Designing a nanobody against Ciona intestinalis RNA exonuclease 4-like

The site on this Ciona intestinalis RNA exonuclease 4-like protein mixes greasy strand residues with acidic side chains and exposed backbone. A binder has to cover the nonpolar parts without leaving the polar groups beside them short of partners. All structures and binding effects here are computed predictions, not measurements.

Target sequence: MVYALDCEMVECLYSINSLARCSVVDYWGSVVLDLYVKQTSEVTDYRTKYSGIQPKHVMSDESISFKQAQSQVLNLLKNKIVIGHSLFFDTRALKINLPTEQTVDISKLSLVMEKMNNLGYRTEHTFSLKKLARHLLNRKIQTHTHCSVEDATATMDIFKSVSDSWFTENQPLFKDYLSGAYFDDRYWPPHVDNNP

Starting nanobody, numbered sequentially rather than by an antibody scheme: QVQLVESGGGLVQAGGSLRLSCAASRRDAIIYAMAWFRQAPGKEREFVAKIYLIVDFTTYGDSVKGRFTISRDKGKNTVYLQMDSLKPEDTAVYYCAAGAAVRGSGYYDYYDYWGQGTQVTVSS

A model of the two together, with the target as the first chain:
Amino acid sequence: MVYALDCEMVECLYSINSLARCSVVDYWGSVVLDLYVKQTSEVTDYRTKYSGIQPKHVMSDESISFKQAQSQVLNLLKNKIVIGHSLFFDTRALKINLPTEQTVDISKLSLVMEKMNNLGYRTEHTFSLKKLARHLLNRKIQTHTHCSVEDATATMDIFKSVSDSWFTENQPLFKDYLSGAYFDDRYWPPHVDNNP
Amino acid sequence: QVQLVESGGGLVQAGGSLRLSCAASRRDAIIYAMAWFRQAPGKEREFVAKIYLIVDFTTYGDSVKGRFTISRDKGKNTVYLQMDSLKPEDTAVYYCAAGAAVRGSGYYDYYDYWGQGTQVTVSS
């Protein structure tokens, strides 16, 4: 199984990047989890223009505790390949560690960088998710505020644009993470849906 | 377009049980989550329970945790709310809701579809 992960954070009194939303999508673009997280200390900046988080999202009875969100995400991601963009920030906000062999960070993936380079784009660091989506998917994202479902979906679609090559090149690592659950992913399409 | 149809409401004595059903009349939308809400006369709508349909992860409102159980029929977009140890305070119209997020949109902070509701009345 392959999941894409993206998170949104708020600033709290004792945490500069407190997890407020966590979204996971599958290889077919279906939402698996979209969790809003209750804050345990005073929120000093919702960062709404970027995070899309408003007080109602984290104060409602529908939101869940950090421990519950962390536990559910860890349980879901167990023995799975996890796709992200600048994934370190998401795992840090979740306070989890994922083995390097379990993760694919499309912000640094050579197959993705090669596609951008072939289109004439260069960078010394990383391409933003917005730029990758624009040039590899012909998709405008984050047009008003960030949304972790939109961002995780774009992350997965970018990975799918190189996924055949990636699986061919990484089959030994991938095999260890598929041994228990490979057949649950019976809809392993080689193609990217470029129409959101 | 999705239409949600609730059933199973009715009158029950305190301490009793009811099971609500909500069937989604799908056309071409992918529903990722379904939820129950309730509204008593003169009160605001209250979250009851939610289920994520791919992983069967469930969450509950504080007032019903331990007494109510949300579940679903695998292979159909149908969810159930088993309500045990019912109290007069559980009296309300119960609404089914469904999230069918459209890729690339920012509408993920509320439910796209709602049912018309079913009355649950718990007598003393």

Each mutant is compared with the template, the best design so far. Substitutions are always in the nanobody.

The first mutant combines F57Y in CDR2 with Y111H in CDR3. Phe57 packs against target Leu33, Leu35, Ile64 and Gln72, while Tyr111 lies against target Glu62 and hydrogen-bonds to it. Predicted affinity decreases sharply, and no reliable pose emerges. Histidine may be too short to reach Glu62, though either substitution could be responsible.

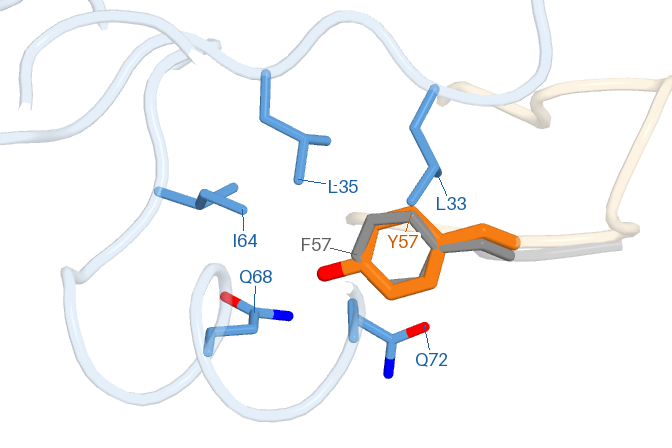
F57Y overlaid on the template's pose near target Leu33, Leu35 and Ile64, with the old side chain gray, the new one orange and target residues blue. Here and below, any dashes link polar atoms that lie close in one sampled model; the text follows the consensus of the predictions, so the two can differ.

Y52W and I54Q both alter CDR2. Tyr52 covers target Leu33 through Leu35 and bonds to the Asp34 backbone; Ile54 rests on target Val32. The pair is predicted to stabilize the complex and becomes the template. Trp52 packs on both leucines without the hydrogen bond, and Gln54 keeps the Val32 contact. The broader ring may cover the strand better, or the amide may suit its partly polar surroundings.

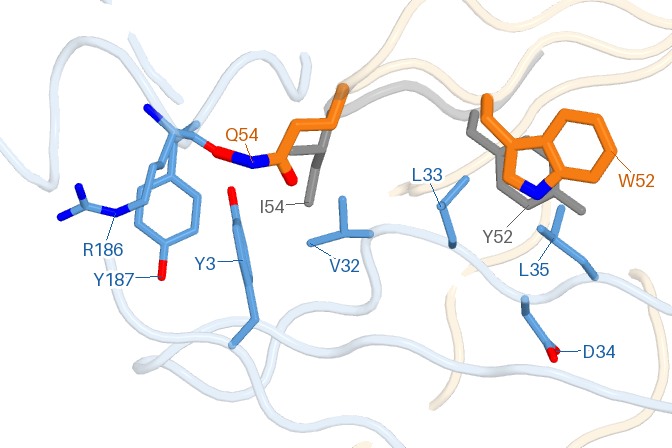
Y52W and I54Q beside target Val32, Leu33, Asp34 and Leu35.

Q54D changes the glutamine on target Val32, and Y110A removes a CDR3 ring that grazes target Lys56 and His57. Predicted affinity falls steeply, with no dependable pose. A carboxylate near target Asp26 could be repelled, although losing the ring may also matter.

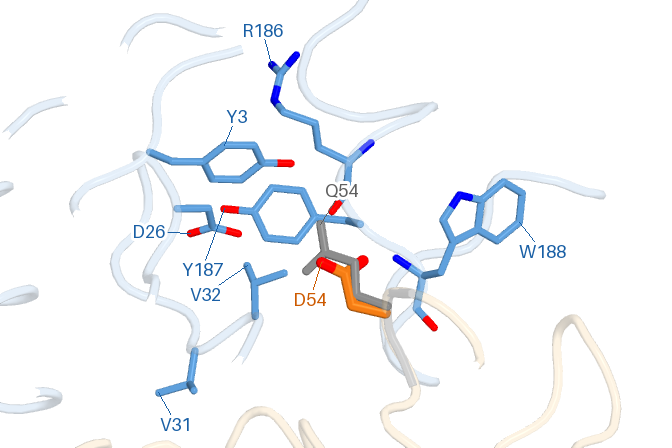
Q54D overlaid on the template's pose near target Asp26 and Val32.

Y107V and Y110F replace two CDR3 tyrosines: Tyr107 has no lasting contact, and Tyr110 only brushes target Lys56 and His57. Predicted affinity is essentially unchanged, so the template stays. In a shifted pose, Val107 skims target Cys147 and Val149, Phe110 has no steady partner, and nanobody Arg103 loses target Thr153 and its salt bridge to Asp157. Neither tyrosine seems essential in this template.

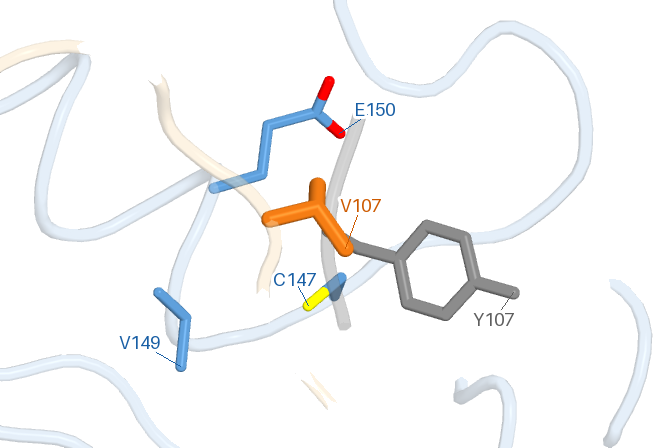
Y107V near target Cys147, Val149 and Glu150.

D109E and Y111F alter CDR3 residues that hydrogen-bond to target His57 and Glu62, respectively. The mutant is predicted to destabilize the complex severely and cannot be placed with confidence. Phenylalanine lacks the hydroxyl that bonds to Glu62, a plausible cause, but the longer acid at 109 may contribute.

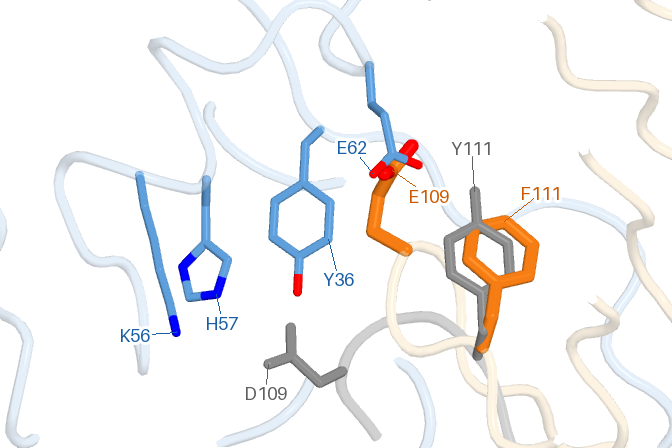
D109E and Y111F overlaid on the template's pose near target His57 and Glu62.

Y32H changes the CDR1 residue resting on target Val31, and Y107M replaces a tyrosine with no regular partner. Predicted affinity holds about level, and the template is retained. His32 still covers Val31, suggesting a smaller ring suffices. The Met107 backbone bonds to target Arg21, while nanobody Arg103 and Asp109 lose their contacts with target Thr153 and His57.

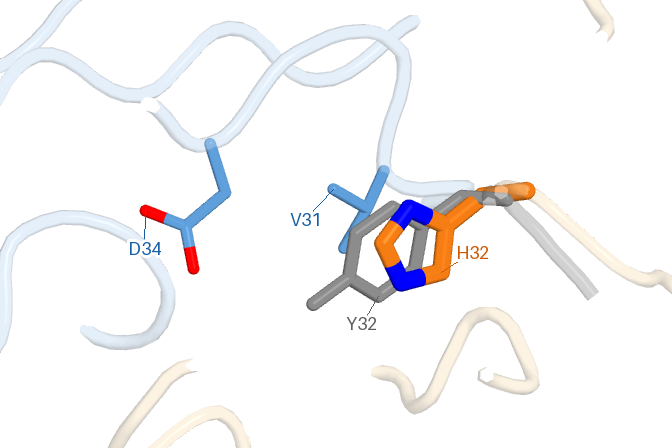
Y32H beside target Val31 and Asp34.

W52K and Y108R exchange aromatics for cations. Trp52 sits on target Leu33 and Leu35, while Tyr108 in CDR3 lightly touches target Arg21, Asp34 and Cys147. A large decrease in predicted affinity follows, with no credible pose. Lysine probably covers the leucines poorly, and Arg108 could be repelled by Arg21.

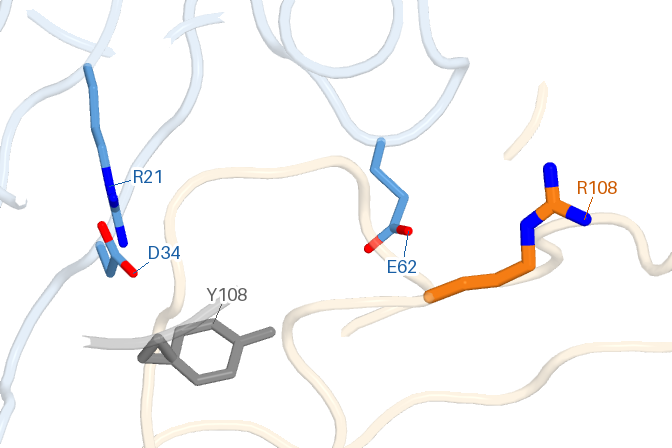
Y108R overlaid on the template's pose near target Arg21, Asp34 and Glu62.

Q54F and V55I enlarge adjacent CDR2 residues. Gln54 packs on target Val32, and Val55 grazes target Val32, Leu33 and Leu76. Together they are predicted to destabilize the complex strongly. No trustworthy pose remains, so crowding against the strand is only a possibility.

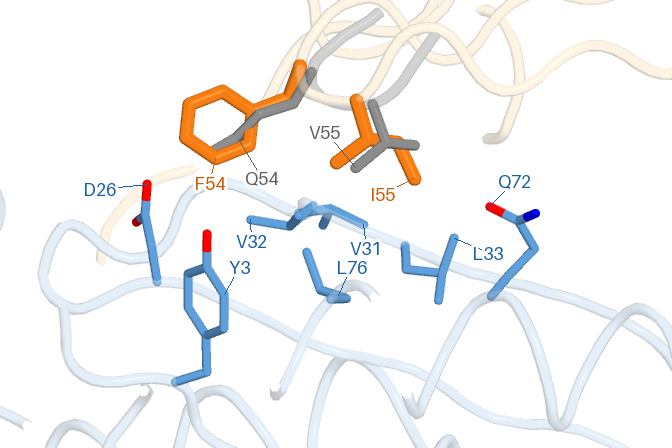
Q54F and V55I near target Asp26, Val32, Leu33 and Leu76.

R27H is paired with F57Y. Arg27 in CDR1 barely reaches target Pro190 and Val192, and Phe57 lies on target Leu35, Ile64 and Gln72. The predicted effect is neutral, leaving the template in place. His27 makes no stable contact, and Tyr57 settles on Leu33 and Gln72 as the pose moves. Tyrosine can evidently fit here, which points toward Y111H as the first mutant's problem, although the templates differ.

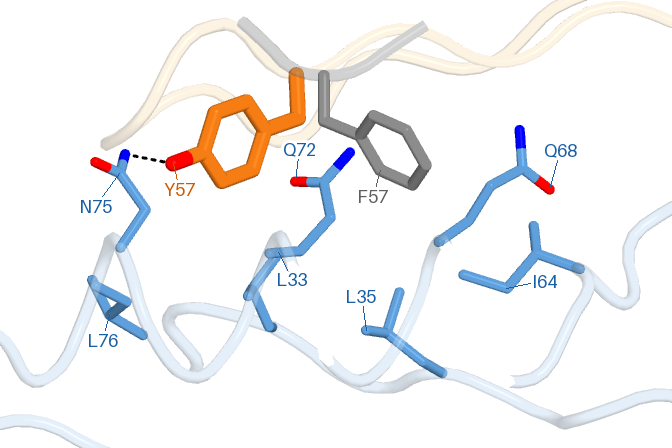
F57Y among target Leu33, Leu35, Ile64 and Gln72.

F57Y next accompanies D109R, changing the same Phe57 contacts and the aspartate bonded to target His57. Predicted affinity decreases. The pose shifts, Tyr57 packs on target Leu33 and Gln72 and bonds to Asn75, and Arg109 finds no partner. Since F57Y was tolerated with R27H, the arginine is the likelier liability, perhaps because target Lys56 is nearby.

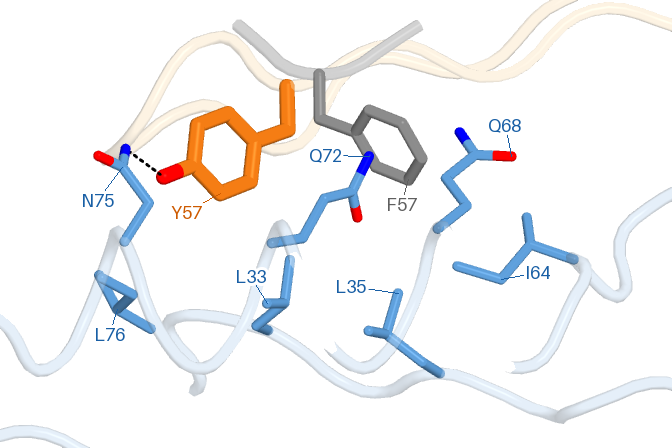
F57Y near target Leu33, Gln72 and Asn75.

A101R and D109G both fall in CDR3, where Ala101 just touches target Val31 and Val149 and Asp109 bonds to target His57. Predicted affinity increases, making this mutant the template. Arg101 hydrogen-bonds to the target's Gly29 backbone and to Thr153, while Gly109 has no steady contact. In the adjusted pose, nanobody Tyr108 engages target Val31 and Asp34, and Arg103 leaves target Thr153 and Asp157. Arginine's reach probably helps, and glycine may let the loop settle.

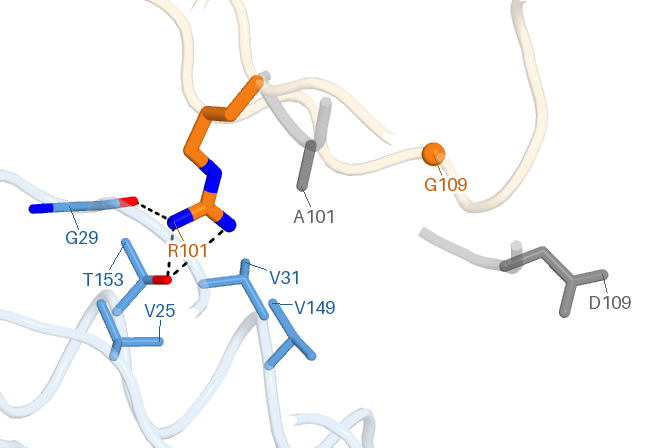
A101R and D109G, with the previous nanobody overlaid on the new pose, near target Gly29, Val31 and Thr153.

G104K adds a side chain where CDR3 skims target Asn195 and Pro196, and Y111I replaces the tyrosine bonded to target Glu62. Predicted affinity drops heavily, and the pose becomes indeterminate. Isoleucine cannot supply that hydrogen bond, and the loop may also need glycine's flexibility.

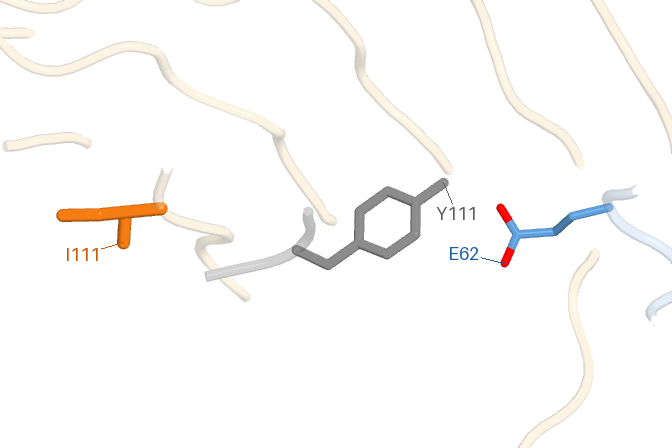
Y111I overlaid on the template's pose beside target Glu62.

Y32W and Y108I change two tyrosines that pack on target Val31; Tyr108 also touches target Val149 and bonds to Asp34. They are predicted to destabilize the complex. Trp32 spans Val31 and Asp34, but Ile108 keeps only Val149, and nanobody Trp52 and Val55 lose some strand packing. The missing bond to Asp34 is one likely cost.

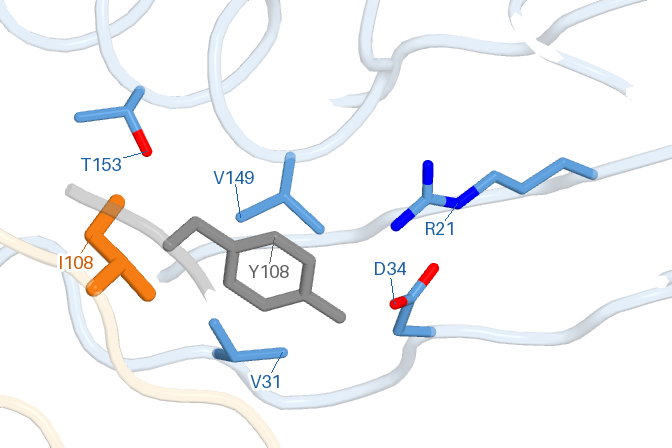
Y108I near target Val31, Asp34 and Val149.

Q54L and V55T swap the polarity of two CDR2 neighbors. In this template Gln54 bonds to target Asp26 besides packing on Val32, and Val55 packs on target Leu33. Predicted affinity decreases greatly. Leu54 retains only Val32, Thr55 makes glancing contacts, and the altered pose breaks nanobody Tyr108's bond to target Asp34. The original arrangement, amide by the acid and hydrocarbon by the leucine, seems the better match.

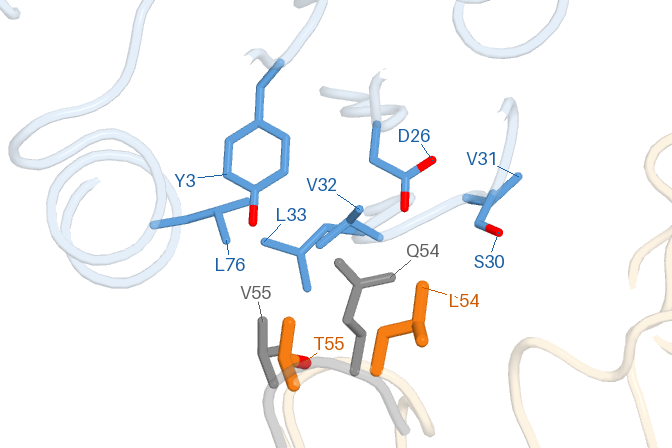
Q54L and V55T beside target Asp26, Val32 and Leu33.

S105G and Y110L alter CDR3. Ser105 has no persistent contact, whereas Tyr110 now bonds to target Arg21 and Tyr36 and packs on the latter. The mutant is predicted to stabilize the complex and becomes the template. Neither new residue holds the target steadily. Instead the pose shifts: nanobody Tyr107 takes over the bond to target Asp34 from Tyr108 and packs on Cys147, while Ile30 meets target Trp188. The benefit appears indirect, perhaps from a reshaped loop.

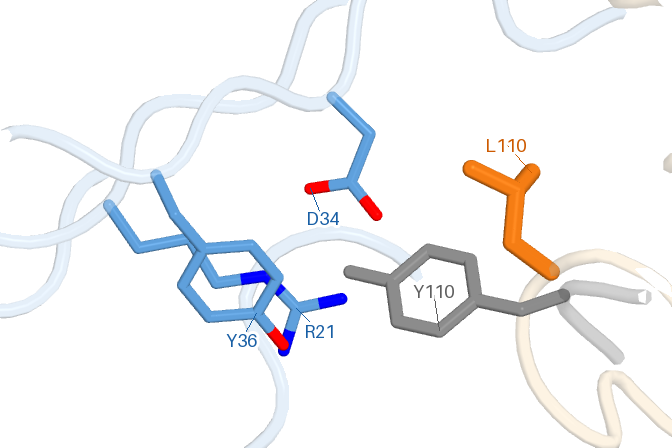
Y110L near target Arg21, Asp34 and Tyr36.

G104T replaces a glycine without steady contacts, and Y107F removes the hydroxyl from a ring that bonds to target Asp34 and covers Val31, Cys147 and Val149. Predicted affinity decreases. Neither new residue engages the target, and nanobody Ile30 and Arg103 slip off target Trp188. The hydroxyl may anchor the ring in this pose, though threonine could also distort the loop.

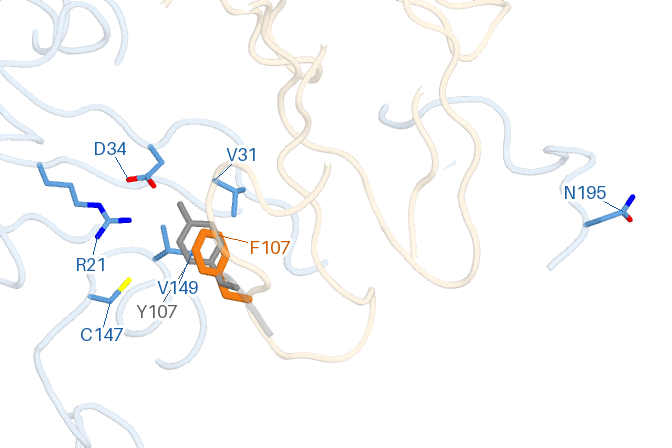
Y107F near target Val31, Asp34, Cys147 and Val149.

R101Y and G106M replace the arginine bridging target Gly29 and Thr153 and a glycine with no regular partner. The prediction is a destabilized complex. Tyr101 bonds to the target's Trp28 backbone and packs on Gly29 and Ser30, while Met106 gains no contact. Nanobody Gln54 loses target Asp26, and Tyr107 loses target Cys147. The ring's new contacts apparently fail to offset these losses.

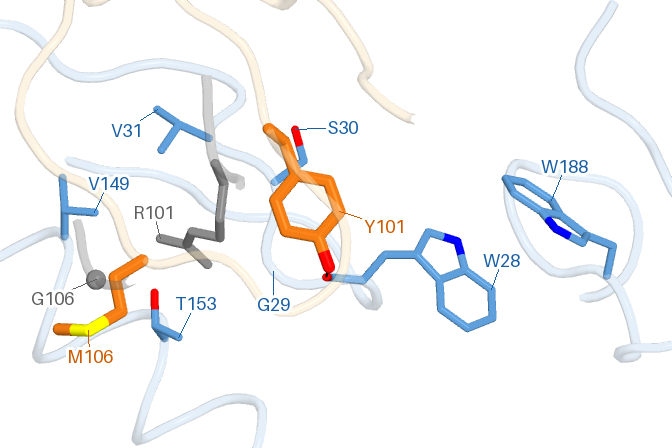
R101Y and G106M near target Trp28, Gly29, Ser30 and Thr153.

W52Y restores tyrosine where Trp52 packs on target Leu33 and Asp34, and G104V replaces the glycine that has no steady contact. Predicted affinity decreases sharply. Tyr52 regains its bond to the Asp34 backbone and Val104 finds no partner, but the pose moves, separating nanobody Ile30, Val55 and Arg101 from target Trp188, Leu33 and Thr153. Either the smaller ring or a stiffer CDR3 could be responsible.

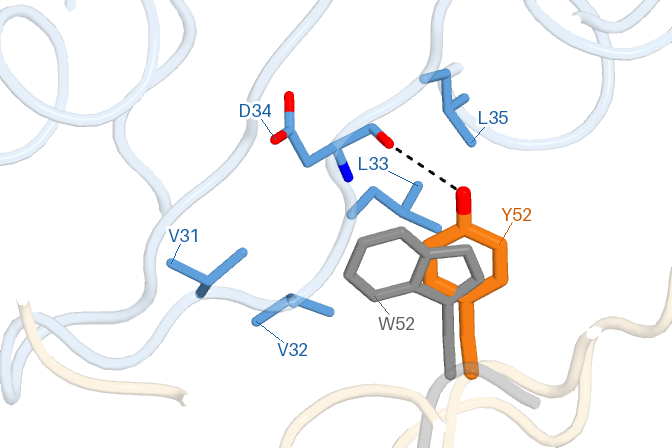
W52Y along target Leu33, Asp34 and Leu35.

The best design carries Y52W, I54Q, A101R, S105G, D109G and Y110L. Its modelled interface is confident, and its predicted affinity is far above that of the start.

Final sequence: QVQLVESGGGLVQAGGSLRLSCAASRRDAIIYAMAWFRQAPGKEREFVAKIWLQVDFTTYGDSVKGRFTISRDKGKNTVYLQMDSLKPEDTAVYYCAAGARVRGGGYYGLYDYWGQGTQVTVSS

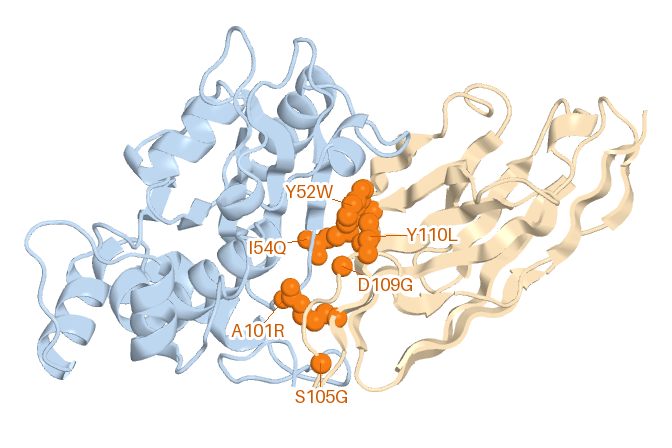
The final complex, with the target pale blue, the nanobody pale orange and side chains that differ from the start as orange spheres.

The predictions favor nonpolar cover over the target's Val31 to Leu35 stretch, supplied by nanobody Tyr32, Trp52, Val55 and Phe57, with Ile30 and Arg103 on target Trp188. Around that cover they favor hydrogen-bond donors: Gln54 for target Asp26, Arg101 for target Gly29 and Thr153, a CDR3 tyrosine (here Tyr107) for target Asp34, and Tyr111 with Lys50 for target Glu62. Glycines at nanobody positions 104 to 106 and 109 accompany the preferred pose.

The predictions disfavor replacing Tyr111 or Gly104, putting lysine at 52, exchanging Gln54 for an acidic or hydrophobic residue, and placing arginine at 108 or 109. Because every mutant carries paired substitutions, these preferences are inferences, firmest where several replacements at one position agree.